# A nanobody on sigma-70 region 4, read one side chain at a time

The binder, a nanobody, covered a surface built from helices and the loops between them. Part of it was a glycine-bearing loop leading into a helix with a tryptophan, a threonine and a lysine along it. Beyond that lay a turn with an exposed aspartate, and to one side a tyrosine and an arginine from other helices. The target is sigma-70 region 4, the part of the bacterial transcription factor that recognizes the −35 element of promoters. All structures and binding changes here were computed by a model that scores predicted interfaces; none was measured.

Target, sigma-70 region 4: MSDNNYRKTEGILYNYIDIKTEIKNTEIDIQELKAEYEGVSGISYEERSTPTNKFNSSVENELLRKENLIKKLIREKDSKQRLINKIDNALEPLDEIERKIIEYRCIRGYGWTKVGVMLNMDGDYCGRIKRKVINKIAPNIWIKEKFID

Starting nanobody: QVQLVESGGGSVQAGGSLRLSCVASGDVFGKFEQGWFRQAPGKEREGVAALDIKDGSSYYADSVKGRFTVSLDNAKNTVYLQMNSLKPEDTALYYCAAEARDKDDDGEIKNTEYWGQGTQVTVSA

Backbone model:
Amino acid sequence: MSDNNYRKTEGILYNYIDIKTEIKNTEIDIQELKAEYEGVSGISYEERSTPTNKFNSSVENELLRKENLIKKLIREKDSKQRLINKIDNALEPLDEIERKIIEYRCIRGYGWTKVGVMLNMDGDYCGRIKRKVINKIAPNIWIKEKFID
Amino acid sequence: QVQLVESGGGSVQAGGSLRLSCVASGDVFGKFEQGWFRQAPGKEREGVAALDIKDGSSYYADSVKGRFTVSLDNAKNTVYLQMNSLKPEDTALYYCAAEARDKDDDGEIKNTEYWGQGTQVTVSA
């Protein structure tokens, strides 16, 4: 199993809440830009009653810039959402202890002492379980890399 | 680069009290989390008390709630475990543990764990 896939999986889990927040905020930005795009298009129609090549070109460039930005944001949001969905699917078959360790340690960002106290377990042992779980789920998340040789 | 040194262990009668100290070299306590583990003879090591630096809260194993108190003195880089109403089942080797959280060169979160050598606590019936 690739150490790179282990570290990528671990990093996504540690940033799970932040990634979900970024998805939500990016959707808000997309909706705001779509509202501005509609407003610019409305202005563009009204301003076309006085056509000039310079004015029409400036308005068309603004519309294209906003459209390209919206497309970029949608792609970024969708990529992050796909990652979150893969993580959620990979966590589904975990047993109760495995799930709690991943939730407390990686997703909520608790230290091993707190995890150990909450689970009445040794922190180092919890760390070994975390490593075993991440090694188990990483191949299910990075399927394309599994087939690249 | 970071060392944790426990002290304050010893022998005490049931119902007695002890205060453990954990002195750290470096800036570990200002970054993340720390607390105490213990290992009784023939048993697995278990978490006892944790101090969450992020929100200042403390957490305790059910077996020690109401009897043990964890606290931090940032000026002295020292964490304390006040143990009251001690019972024979509290007999164990007590370890101070600390964890620092940082980002590596790739921007990924990296956690570094530090452990003390342990201090023995023995509670006689």

Numbering simply runs along each chain as shown, not by an antibody scheme, so the two chains share many numbers.

On the target, the loop residue Gly111 led into the helix carrying Trp112, Thr113 and Lys114; Met121 and Asp122 formed the turn, and Tyr14 and Arg105 lay to the side. In the starting model, the binder's framework residue Arg45 formed a salt bridge with the target's Asp122, and its Asp52, in CDR2, formed one with the target's Lys114. CDR1 and CDR3 supplied much of the rest. Each design below was compared with the baseline, the best design up to that point.

## 1. Positions 59, 97 and 101

This design combined leucine in place of Tyr59 (CDR2) with serine in place of Ala97 and tyrosine in place of Arg101 (both CDR3). Tyr59 had hydrogen-bonded to the target's Lys114 and rested against it. Ala97 only grazed the target's Thr113. Arg101 sat near the target's Arg105, a like charge, while touching Gly109 and hydrogen-bonding to its backbone.

Modeling suggested that, upon these three swaps, the binder gained a great deal of affinity for the target. The design became the new baseline.

Leu59 now lay against the target's Lys114, Val117 and Met118. Tyr101 contacted Tyr110 and Gly111 and hydrogen-bonded to the Gly111 backbone, while Ser97 still only grazed Thr113. The binder's Glu33 also gained a salt bridge with Lys114. Relief of the arginine–arginine repulsion may have helped, but the swaps came together and their shares cannot be separated.

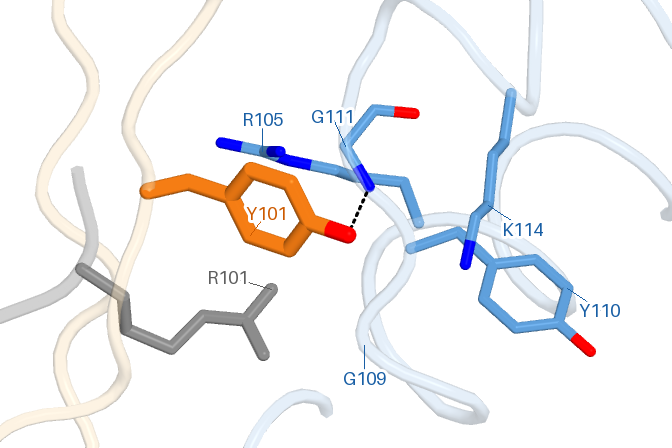
Tyrosine in place of the binder's Arg101, near the target's Arg105, Gly109, Tyr110, Gly111 and Lys114; the old side chain is gray, the new one orange and the target's residues blue. Dashes in these pictures mark polar contacts in a single prediction; the text follows the consensus of the predictions, so the two can differ.

## 2. Position 109

Here proline took the place of Ile109, a CDR3 residue whose greasy side chain lay against the target's Tyr14.

Bottom line on proline in place of Ile109: much poorer predicted binding. The baseline was kept.

Pro109 still met the target's Tyr14 and also reached Glu10 and Gly11. Elsewhere, the binder's Ser97 gained a hydrogen bond to Thr113, while Glu33 lost its contact with that same threonine. These contacts do not explain so large a fall.

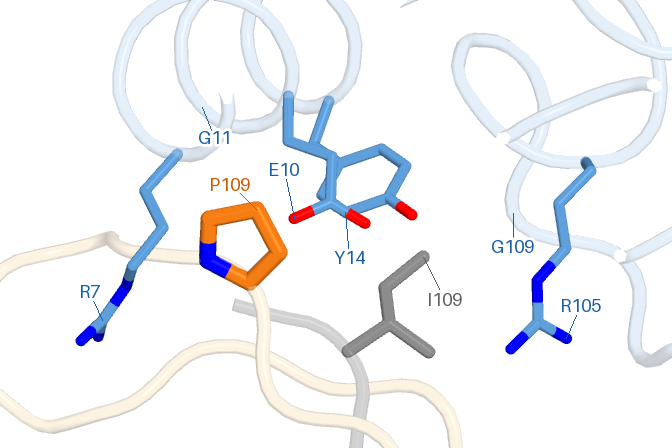
Proline in place of the binder's Ile109, with the target's Glu10, Gly11, Tyr14 and Arg105 among the residues drawn.

## 3. Position 99, with lysine

This design carried lysine in place of Glu99, in CDR3. In the baseline, Glu99 lay against the target's Gly111 and Trp112. It hydrogen-bonded to the backbones of Trp112 and Thr113, and to the Thr113 side chain as well.

For binding to the target, lysine in place of Glu99 was predicted to be strongly detrimental, and the baseline stood.

The model no longer settled on a reliable placement for the binder, so no new contacts can be read. The swap reversed the charge at a spot near the target's Arg105, and repulsion there is a plausible reason.

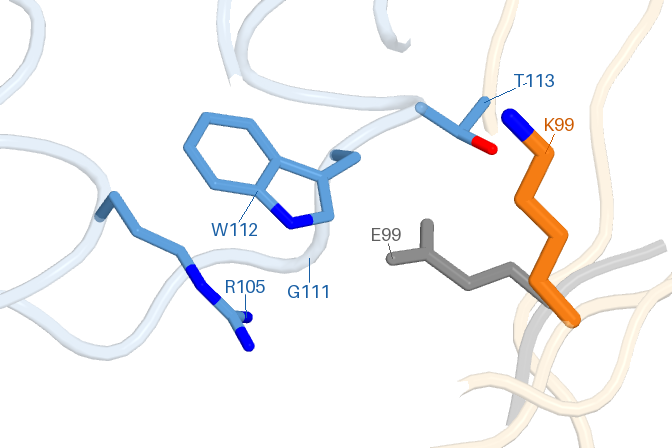
Lysine in place of the binder's Glu99, beside the target's Arg105, Gly111, Trp112 and Thr113.

## 4. Positions 33, 35 and 103

Three swaps were made together: leucine in place of Glu33 and arginine in place of Gly35, both in CDR1, and arginine in place of Lys103, in CDR3. Glu33 had touched the target's Thr113 and Lys114 and formed a salt bridge with the lysine. Gly35 came only lightly near Thr113. Lys103 lay against the target's Tyr14 and hydrogen-bonded to its backbone.

Modeling suggested that, upon this set of swaps, the binder lost much of its affinity for the target. The baseline did not change.

No trustworthy docked arrangement emerged. Leucine cannot replace glutamate's charge opposite Lys114, which may have contributed, but nothing here isolates that swap from the two arginines.

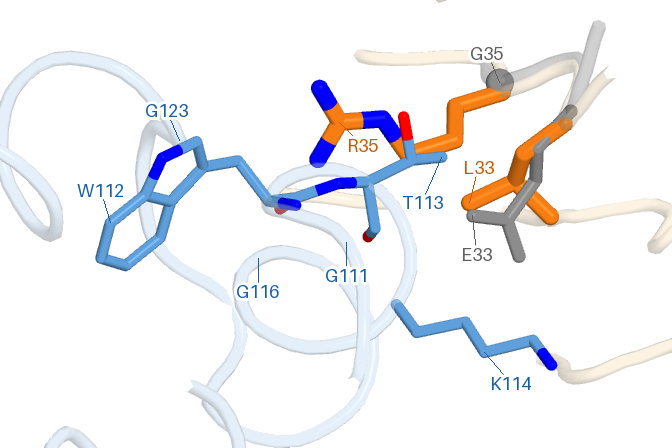
Leucine in place of Glu33 and arginine in place of Gly35, laid onto the earlier design's pose near the target's Thr113, Lys114 and Gly116.

## 5. Position 97, with aspartate

Aspartate was placed where the baseline had Ser97, the CDR3 residue that made only slight contact with the target's Thr113.

Bottom line on aspartate in place of Ser97: predicted binding essentially unaffected. The baseline was retained.

Asp97 did form a hydrogen bond to Thr113 and sat more closely against it. At the same time, the binder's Glu33 lost its salt bridge with Lys114, and Leu59 lost its contact with that lysine. The new polar contact may have been offset by these losses.

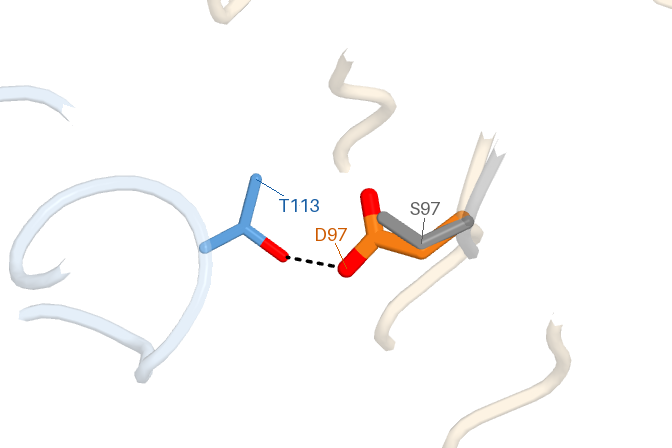
Aspartate in place of the binder's Ser97, facing the target's Thr113.

## 6. Position 106, with histidine

The swap was histidine in place of Asp106, in a part of CDR3 where the aspartate merely brushed the target's Asn15.

For binding to the target, histidine in place of Asp106 was predicted to be neutral, and the baseline carried on.

His106 made an equally slight contact, now with Gly11. The binder's Glu108 drew close to the target's Glu10, a pair of like charges. With so little touching at position 106 before or after, a small effect is unsurprising.

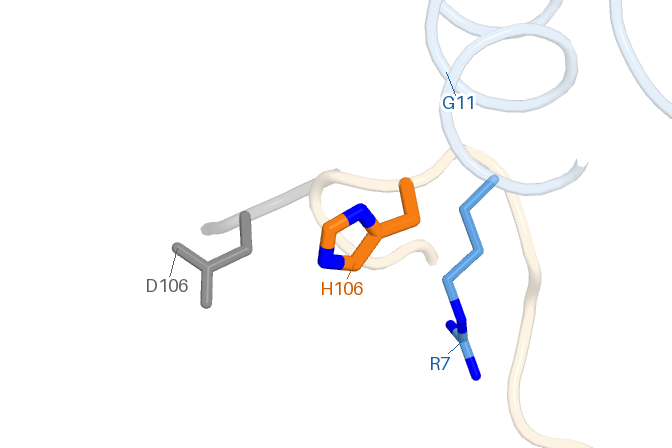
Histidine in place of the binder's Asp106, with the old binder laid onto the new pose, near the target's Arg7 and Gly11.

## 7. Positions 50, 99 and 108

This design joined glycine in place of Ala50 (CDR2), serine in place of Glu99 and isoleucine in place of Glu108 (both CDR3). Ala50 lightly touched the target's Thr113, Lys114 and Val117. Glu99 held Gly111, Trp112 and Thr113 as before, and Glu108 skimmed Tyr14.

Modeling suggested that, upon these swaps, the binder lost affinity for the target, so the baseline stayed in place.

Ser99 kept hydrogen bonds to the side chain and backbone of Thr113 but lost the contacts with Gly111 and Trp112. Gly50 retained only a light touch on Val117, and Ile108 had no lasting contact. Serine is shorter than glutamate and uncharged, which could account for the missing reach at position 99, though the other swaps may share the blame.

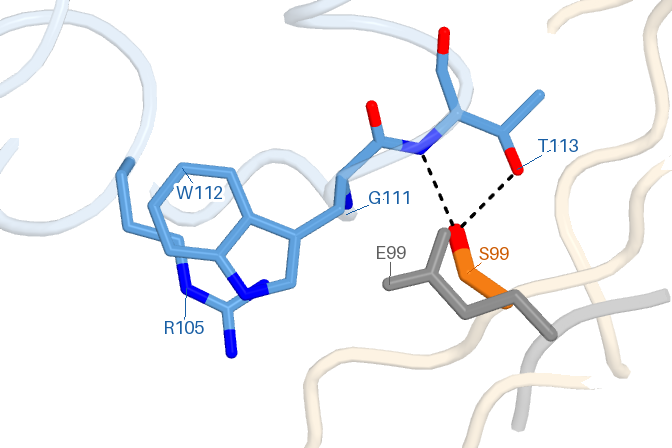
Serine in place of the binder's Glu99, beside the target's Arg105, Gly111, Trp112 and Thr113.

## 8. Positions 33, 59 and 107

Histidine in place of Glu33, phenylalanine in place of Leu59 and tyrosine in place of Gly107 were combined, touching all three CDRs. Glu33 had its salt bridge with the target's Lys114 and its contact with Thr113. Leu59 covered Lys114, Val117 and Met118. Gly107, in CDR3, came only marginally near Tyr14 and Asn15.

Bottom line on this trio: far poorer predicted binding. The baseline remained the design to beat.

The binder's placement became unreliable, leaving no contacts to compare. Losing the negative charge opposite Lys114 is one possible cause, but the trio does not single it out.

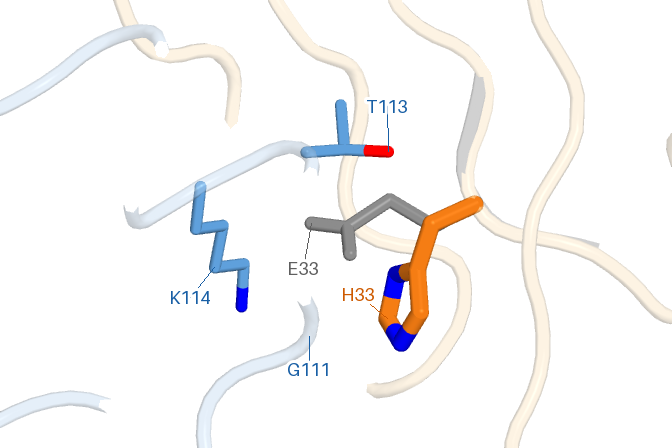
Histidine in place of the binder's Glu33, laid onto the earlier design's pose near the target's Gly111, Thr113 and Lys114.

## 9. Positions 50, 99 and 101

The swaps were isoleucine in place of Ala50, asparagine in place of Glu99 and aspartate in place of Tyr101. Ala50 made light contact with the target's Thr113, Lys114 and Val117. Glu99 supplied its hydrogen bonds to Trp112 and Thr113, and Tyr101 leaned on Tyr110 and Gly111 while hydrogen-bonding to the Gly111 backbone.

For binding to the target, this combination was predicted to be severely detrimental. Nothing was carried forward.

Again the model offered no dependable pose. Asparagine lacks glutamate's charge and aspartate lacks tyrosine's aromatic ring, so either loss could matter; the design cannot say which did.

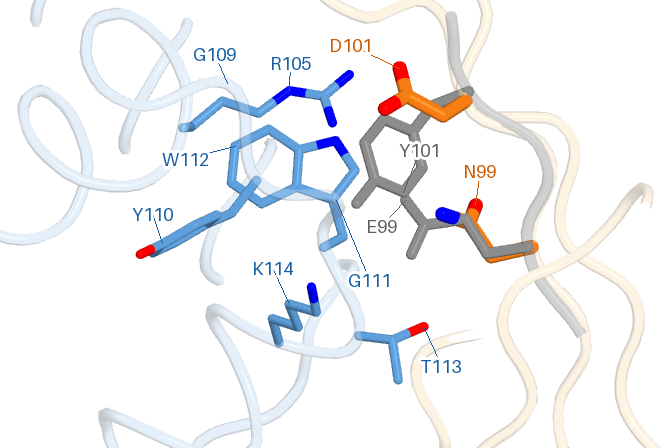
Asparagine in place of Glu99 and aspartate in place of Tyr101, laid onto the earlier design's pose near the target's Arg105, Tyr110, Gly111, Trp112 and Thr113.

## 10. Position 99, with leucine

Leucine alone replaced Glu99, the CDR3 residue hydrogen-bonded to the target's Thr113 and to the backbones of Trp112 and Thr113.

Modeling suggested that, upon this single swap, the binder lost affinity for the target by a wide margin. The baseline was unchanged.

The predicted docking fell apart, so no replacement contacts can be described. Leucine is close to glutamate in size but has neither its charge nor its polar group, which suggests that glutamate's polar character, more than its bulk, was what the site used.

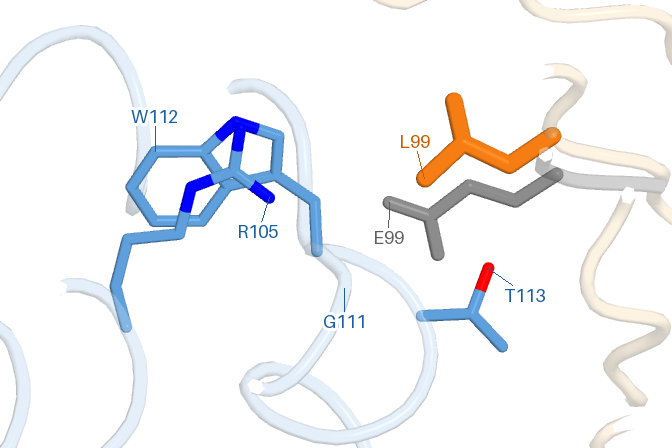
Leucine in place of the binder's Glu99, beside the target's Arg105, Gly111, Trp112 and Thr113.

## 11. Position 59, with phenylalanine

Phenylalanine replaced Leu59 on its own. This CDR2 leucine rested on the target's Lys114, Val117 and Met118.

Bottom line on phenylalanine in place of Leu59: poorer predicted binding. The baseline kept its leucine.

Phe59 still met Lys114 but no longer touched Val117 or Met118. The binder's Ala50 moved against Val117, and Tyr101 lost its hydrogen bond to the Gly111 backbone. The larger, flat aromatic ring probably suited this small greasy patch less well than leucine did.

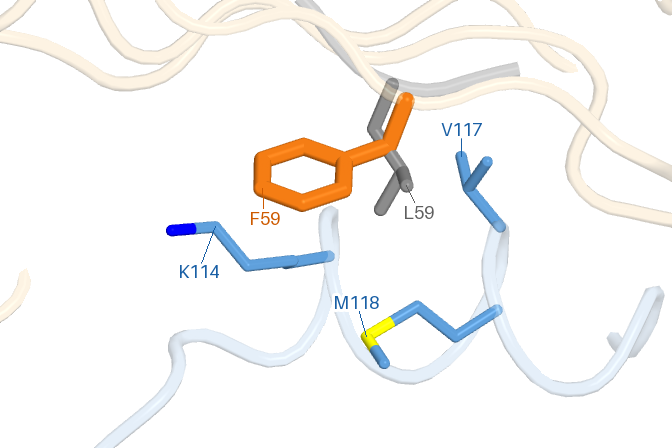
Phenylalanine in place of the binder's Leu59, near the target's Lys114, Val117 and Met118.

## 12. Position 111, with tyrosine

Tyrosine took over from Asn111, a CDR3 residue that hydrogen-bonded to the target's Arg105.

For binding to the target, tyrosine in place of Asn111 was predicted to be highly detrimental, and the baseline held.

No reliable pose was left to examine. Tyrosine is much bulkier than asparagine, so crowding near Arg105 is a reasonable guess.

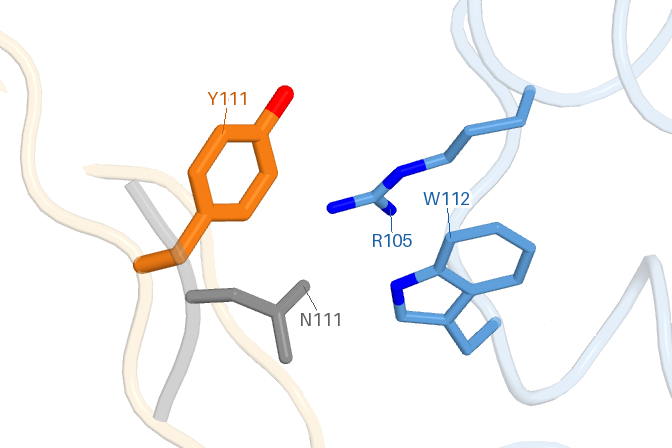
Tyrosine in place of the binder's Asn111, near the target's Arg105 and Trp112.

## 13. Position 106, with threonine

Threonine was tried in place of Asp106, the CDR3 residue with only a glancing contact to the target's Asn15.

Modeling suggested that, upon this swap, the binder retained its affinity for the target. The baseline continued as it was.

Thr106 made a similarly faint contact, this time with Arg7. As with histidine, the position seemed too loosely engaged for the change to matter much.

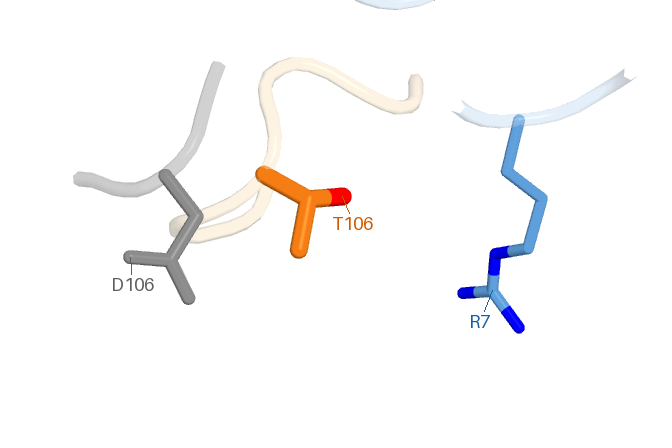
Threonine in place of the binder's Asp106, near the target's Arg7.

## 14. Position 99, with phenylalanine

Phenylalanine replaced Glu99, removing the side chain that hydrogen-bonded to the target's Thr113 and the neighboring backbone and lay along Gly111 and Trp112.

Bottom line on phenylalanine in place of Glu99: drastically poorer predicted binding. The baseline retained its glutamate.

The model could not place this binder with confidence. Phenylalanine offers an aromatic surface but no charge or hydrogen-bonding group, so it could not have replaced glutamate's polar contacts.

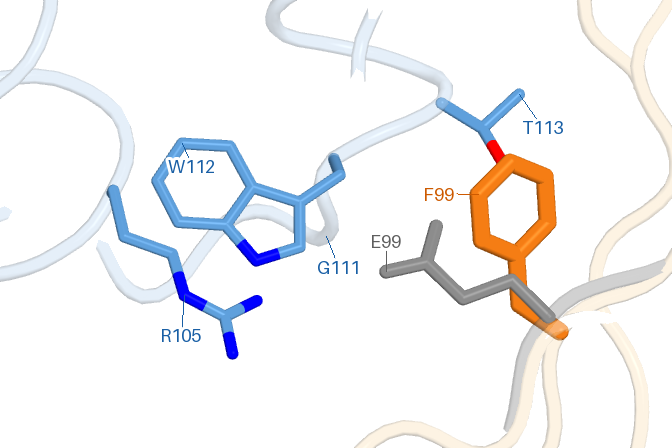
Phenylalanine in place of the binder's Glu99, laid onto the earlier design's pose beside the target's Arg105, Gly111, Trp112 and Thr113.

## 15. Positions 34, 99 and 109

Tyrosine in place of Gln34 (CDR1), asparagine in place of Glu99 and leucine in place of Ile109 (both CDR3) were introduced together. Gln34 came only faintly near the target's Thr113, Glu99 made its usual hydrogen bonds, and Ile109 lay against Tyr14.

For binding to the target, these combined swaps were predicted to be very damaging, and the baseline was not replaced.

Tyr34 touched Thr113 no more firmly than glutamine had. Leu109 met Tyr14, Arg105 and Gly109, a broader contact than before. Asn99, however, only skimmed Gly111, Trp112 and Thr113, without its predecessor's hydrogen bonds. That loss is a likely contributor, although the three swaps were not separated.

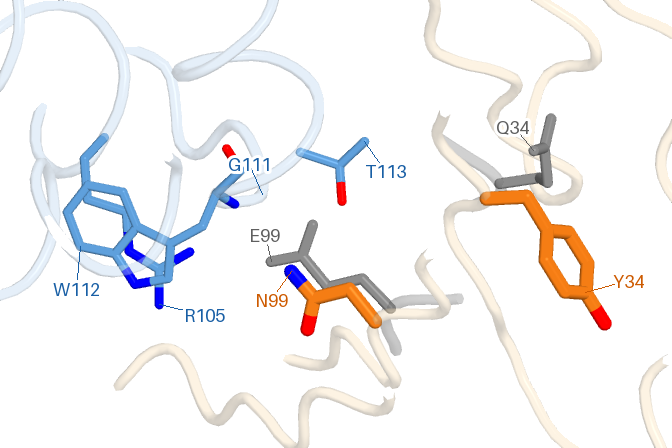
Asparagine in place of Glu99 and tyrosine in place of Gln34, near the target's Arg105, Gly111, Trp112 and Thr113.

## 16. Position 103, with leucine

Leucine stood in for Lys103, the CDR3 residue that lay against the target's Tyr14 and hydrogen-bonded to its backbone.

Modeling suggested that, upon leucine replacing Lys103, the binder lost a large share of its affinity for the target. The baseline was left alone.

The pose was too uncertain to read. Leucine's side chain cannot form hydrogen bonds, so the link to the Tyr14 backbone could not have survived, which may be part of the reason.

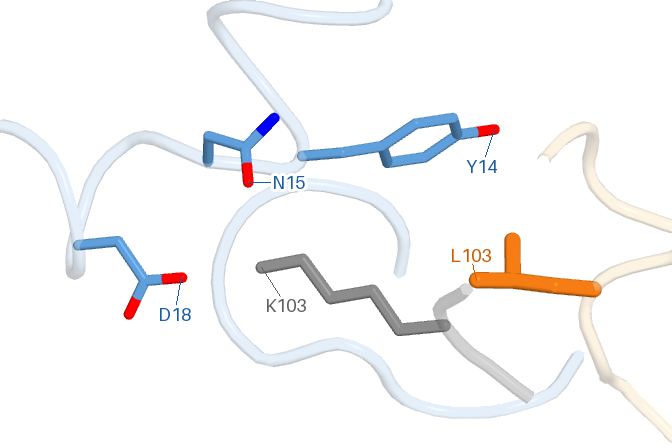
Leucine in place of the binder's Lys103, laid onto the earlier design's pose near the target's Tyr14, Asn15 and Asp18.

## 17. Position 113

The swap was leucine in place of Glu113, at the end of CDR3. There the glutamate sat close to the target's Asp124, negative beside negative.

Bottom line on leucine in place of Glu113: improved predicted binding. This design became the new baseline.

Leu113 nestled against the target's Trp112, Gly123 and Asp124. The binder's Trp115 gained a hydrogen bond to Asp124, and Phe37 reached Gly116, while Tyr101 gave up its contacts with Tyr110 and Gly111. Removing a like-charge clash and adding a greasy contact with Trp112 together offer a sensible explanation.

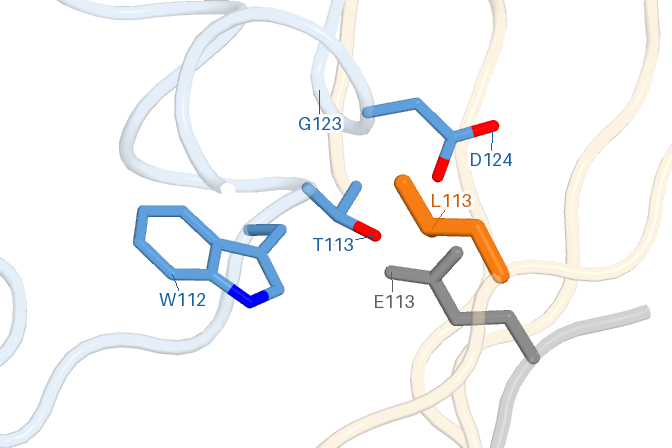
Leucine in place of the binder's Glu113, near the target's Trp112, Thr113, Gly123 and Asp124.

## 18. Positions 33, 59 and 111

Aspartate in place of Glu33, threonine in place of Leu59 and aspartate in place of Asn111 were made on the updated baseline. There, Glu33 touched the target's Thr113 and Lys114, Leu59 covered Lys114, Val117 and Met118, and Asn111 hydrogen-bonded to Arg105.

For binding to the target, this trio was predicted to be neutral overall. The baseline was not displaced.

Asp111 formed salt bridges with the target's Arg105 and Lys130 and a hydrogen bond to Trp112, though it also came near the like-charged Glu10. Asp33 only grazed Gly111 and Thr113, and Thr59 kept just Val117. The new charge pairs may have made up for the thinner contacts elsewhere, but the individual effects remain unknown.

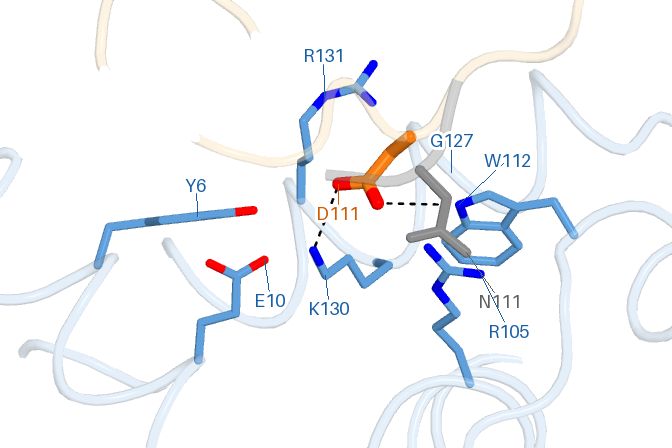
Aspartate in place of the binder's Asn111, with the old binder laid onto the new pose, near the target's Glu10, Arg105, Trp112 and Lys130.

## The design that came out ahead

The best design overall was the one that gained Leu113. It differed from the starting nanobody at Leu59, Ser97, Tyr101 and Leu113, and its predicted binding was far better than the start's.

Final nanobody: QVQLVESGGGSVQAGGSLRLSCVASGDVFGKFEQGWFRQAPGKEREGVAALDIKDGSSLYADSVKGRFTVSLDNAKNTVYLQMNSLKPEDTALYYCSAEAYDKDDDGEIKNTLYWGQGTQVTVSA

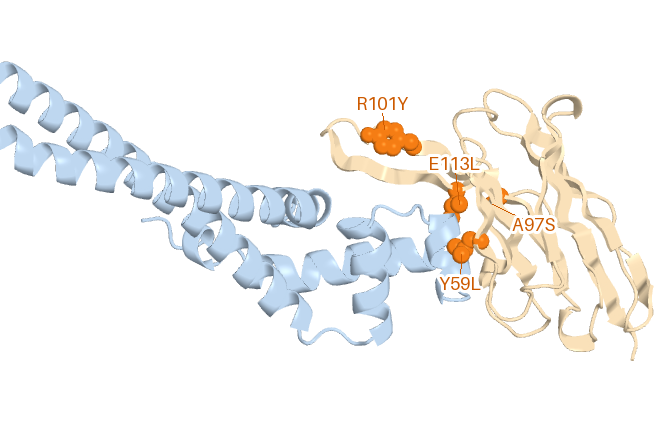
The whole final complex, with the target in pale blue, the binder in pale orange and the side chains that differ from the start shown as orange spheres.

## What this target wanted from a binder

The clearest lesson lay at binder position 99. The predictions favored glutamate beside the target's Gly111, Trp112 and Thr113, near Arg105. Lysine, leucine and phenylalanine each failed there alone, and the designs with serine or asparagine also did worse, though those carried other swaps.

At position 59, leucine was favored over phenylalanine against the patch formed by Lys114, Val117 and Met118. Threonine appeared only in a neutral combination, so it is not ruled out. At position 113, leucine was favored over glutamate, whose charge faced Asp124; a greasy side chain suited the neighboring Trp112.

Position 103 favored lysine over leucine beside Tyr14, while arginine was never tested alone. Position 111 favored a small polar residue near Arg105: asparagine worked, tyrosine did not, and aspartate was tolerated in company. Position 109 favored isoleucine over proline, for reasons the contacts do not reveal. An acidic residue at position 33 looks sensible opposite Lys114, but every swap there came with others. Tyr101 arrived with a successful group, so its own value is uncertain.

Position 106 accepted histidine or threonine, and position 97 accepted aspartate, with little predicted change. In the final model, Arg45 and Asp52 still paired with the target's Asp122 and Lys114; neither was varied, so keeping them is a cautious choice rather than a tested one. Overall, the predictions favored matching charges to the target's lysine and arginine, placing compact greasy side chains on its hydrophobic spots, and avoiding like charges near Asp124 or Arg105.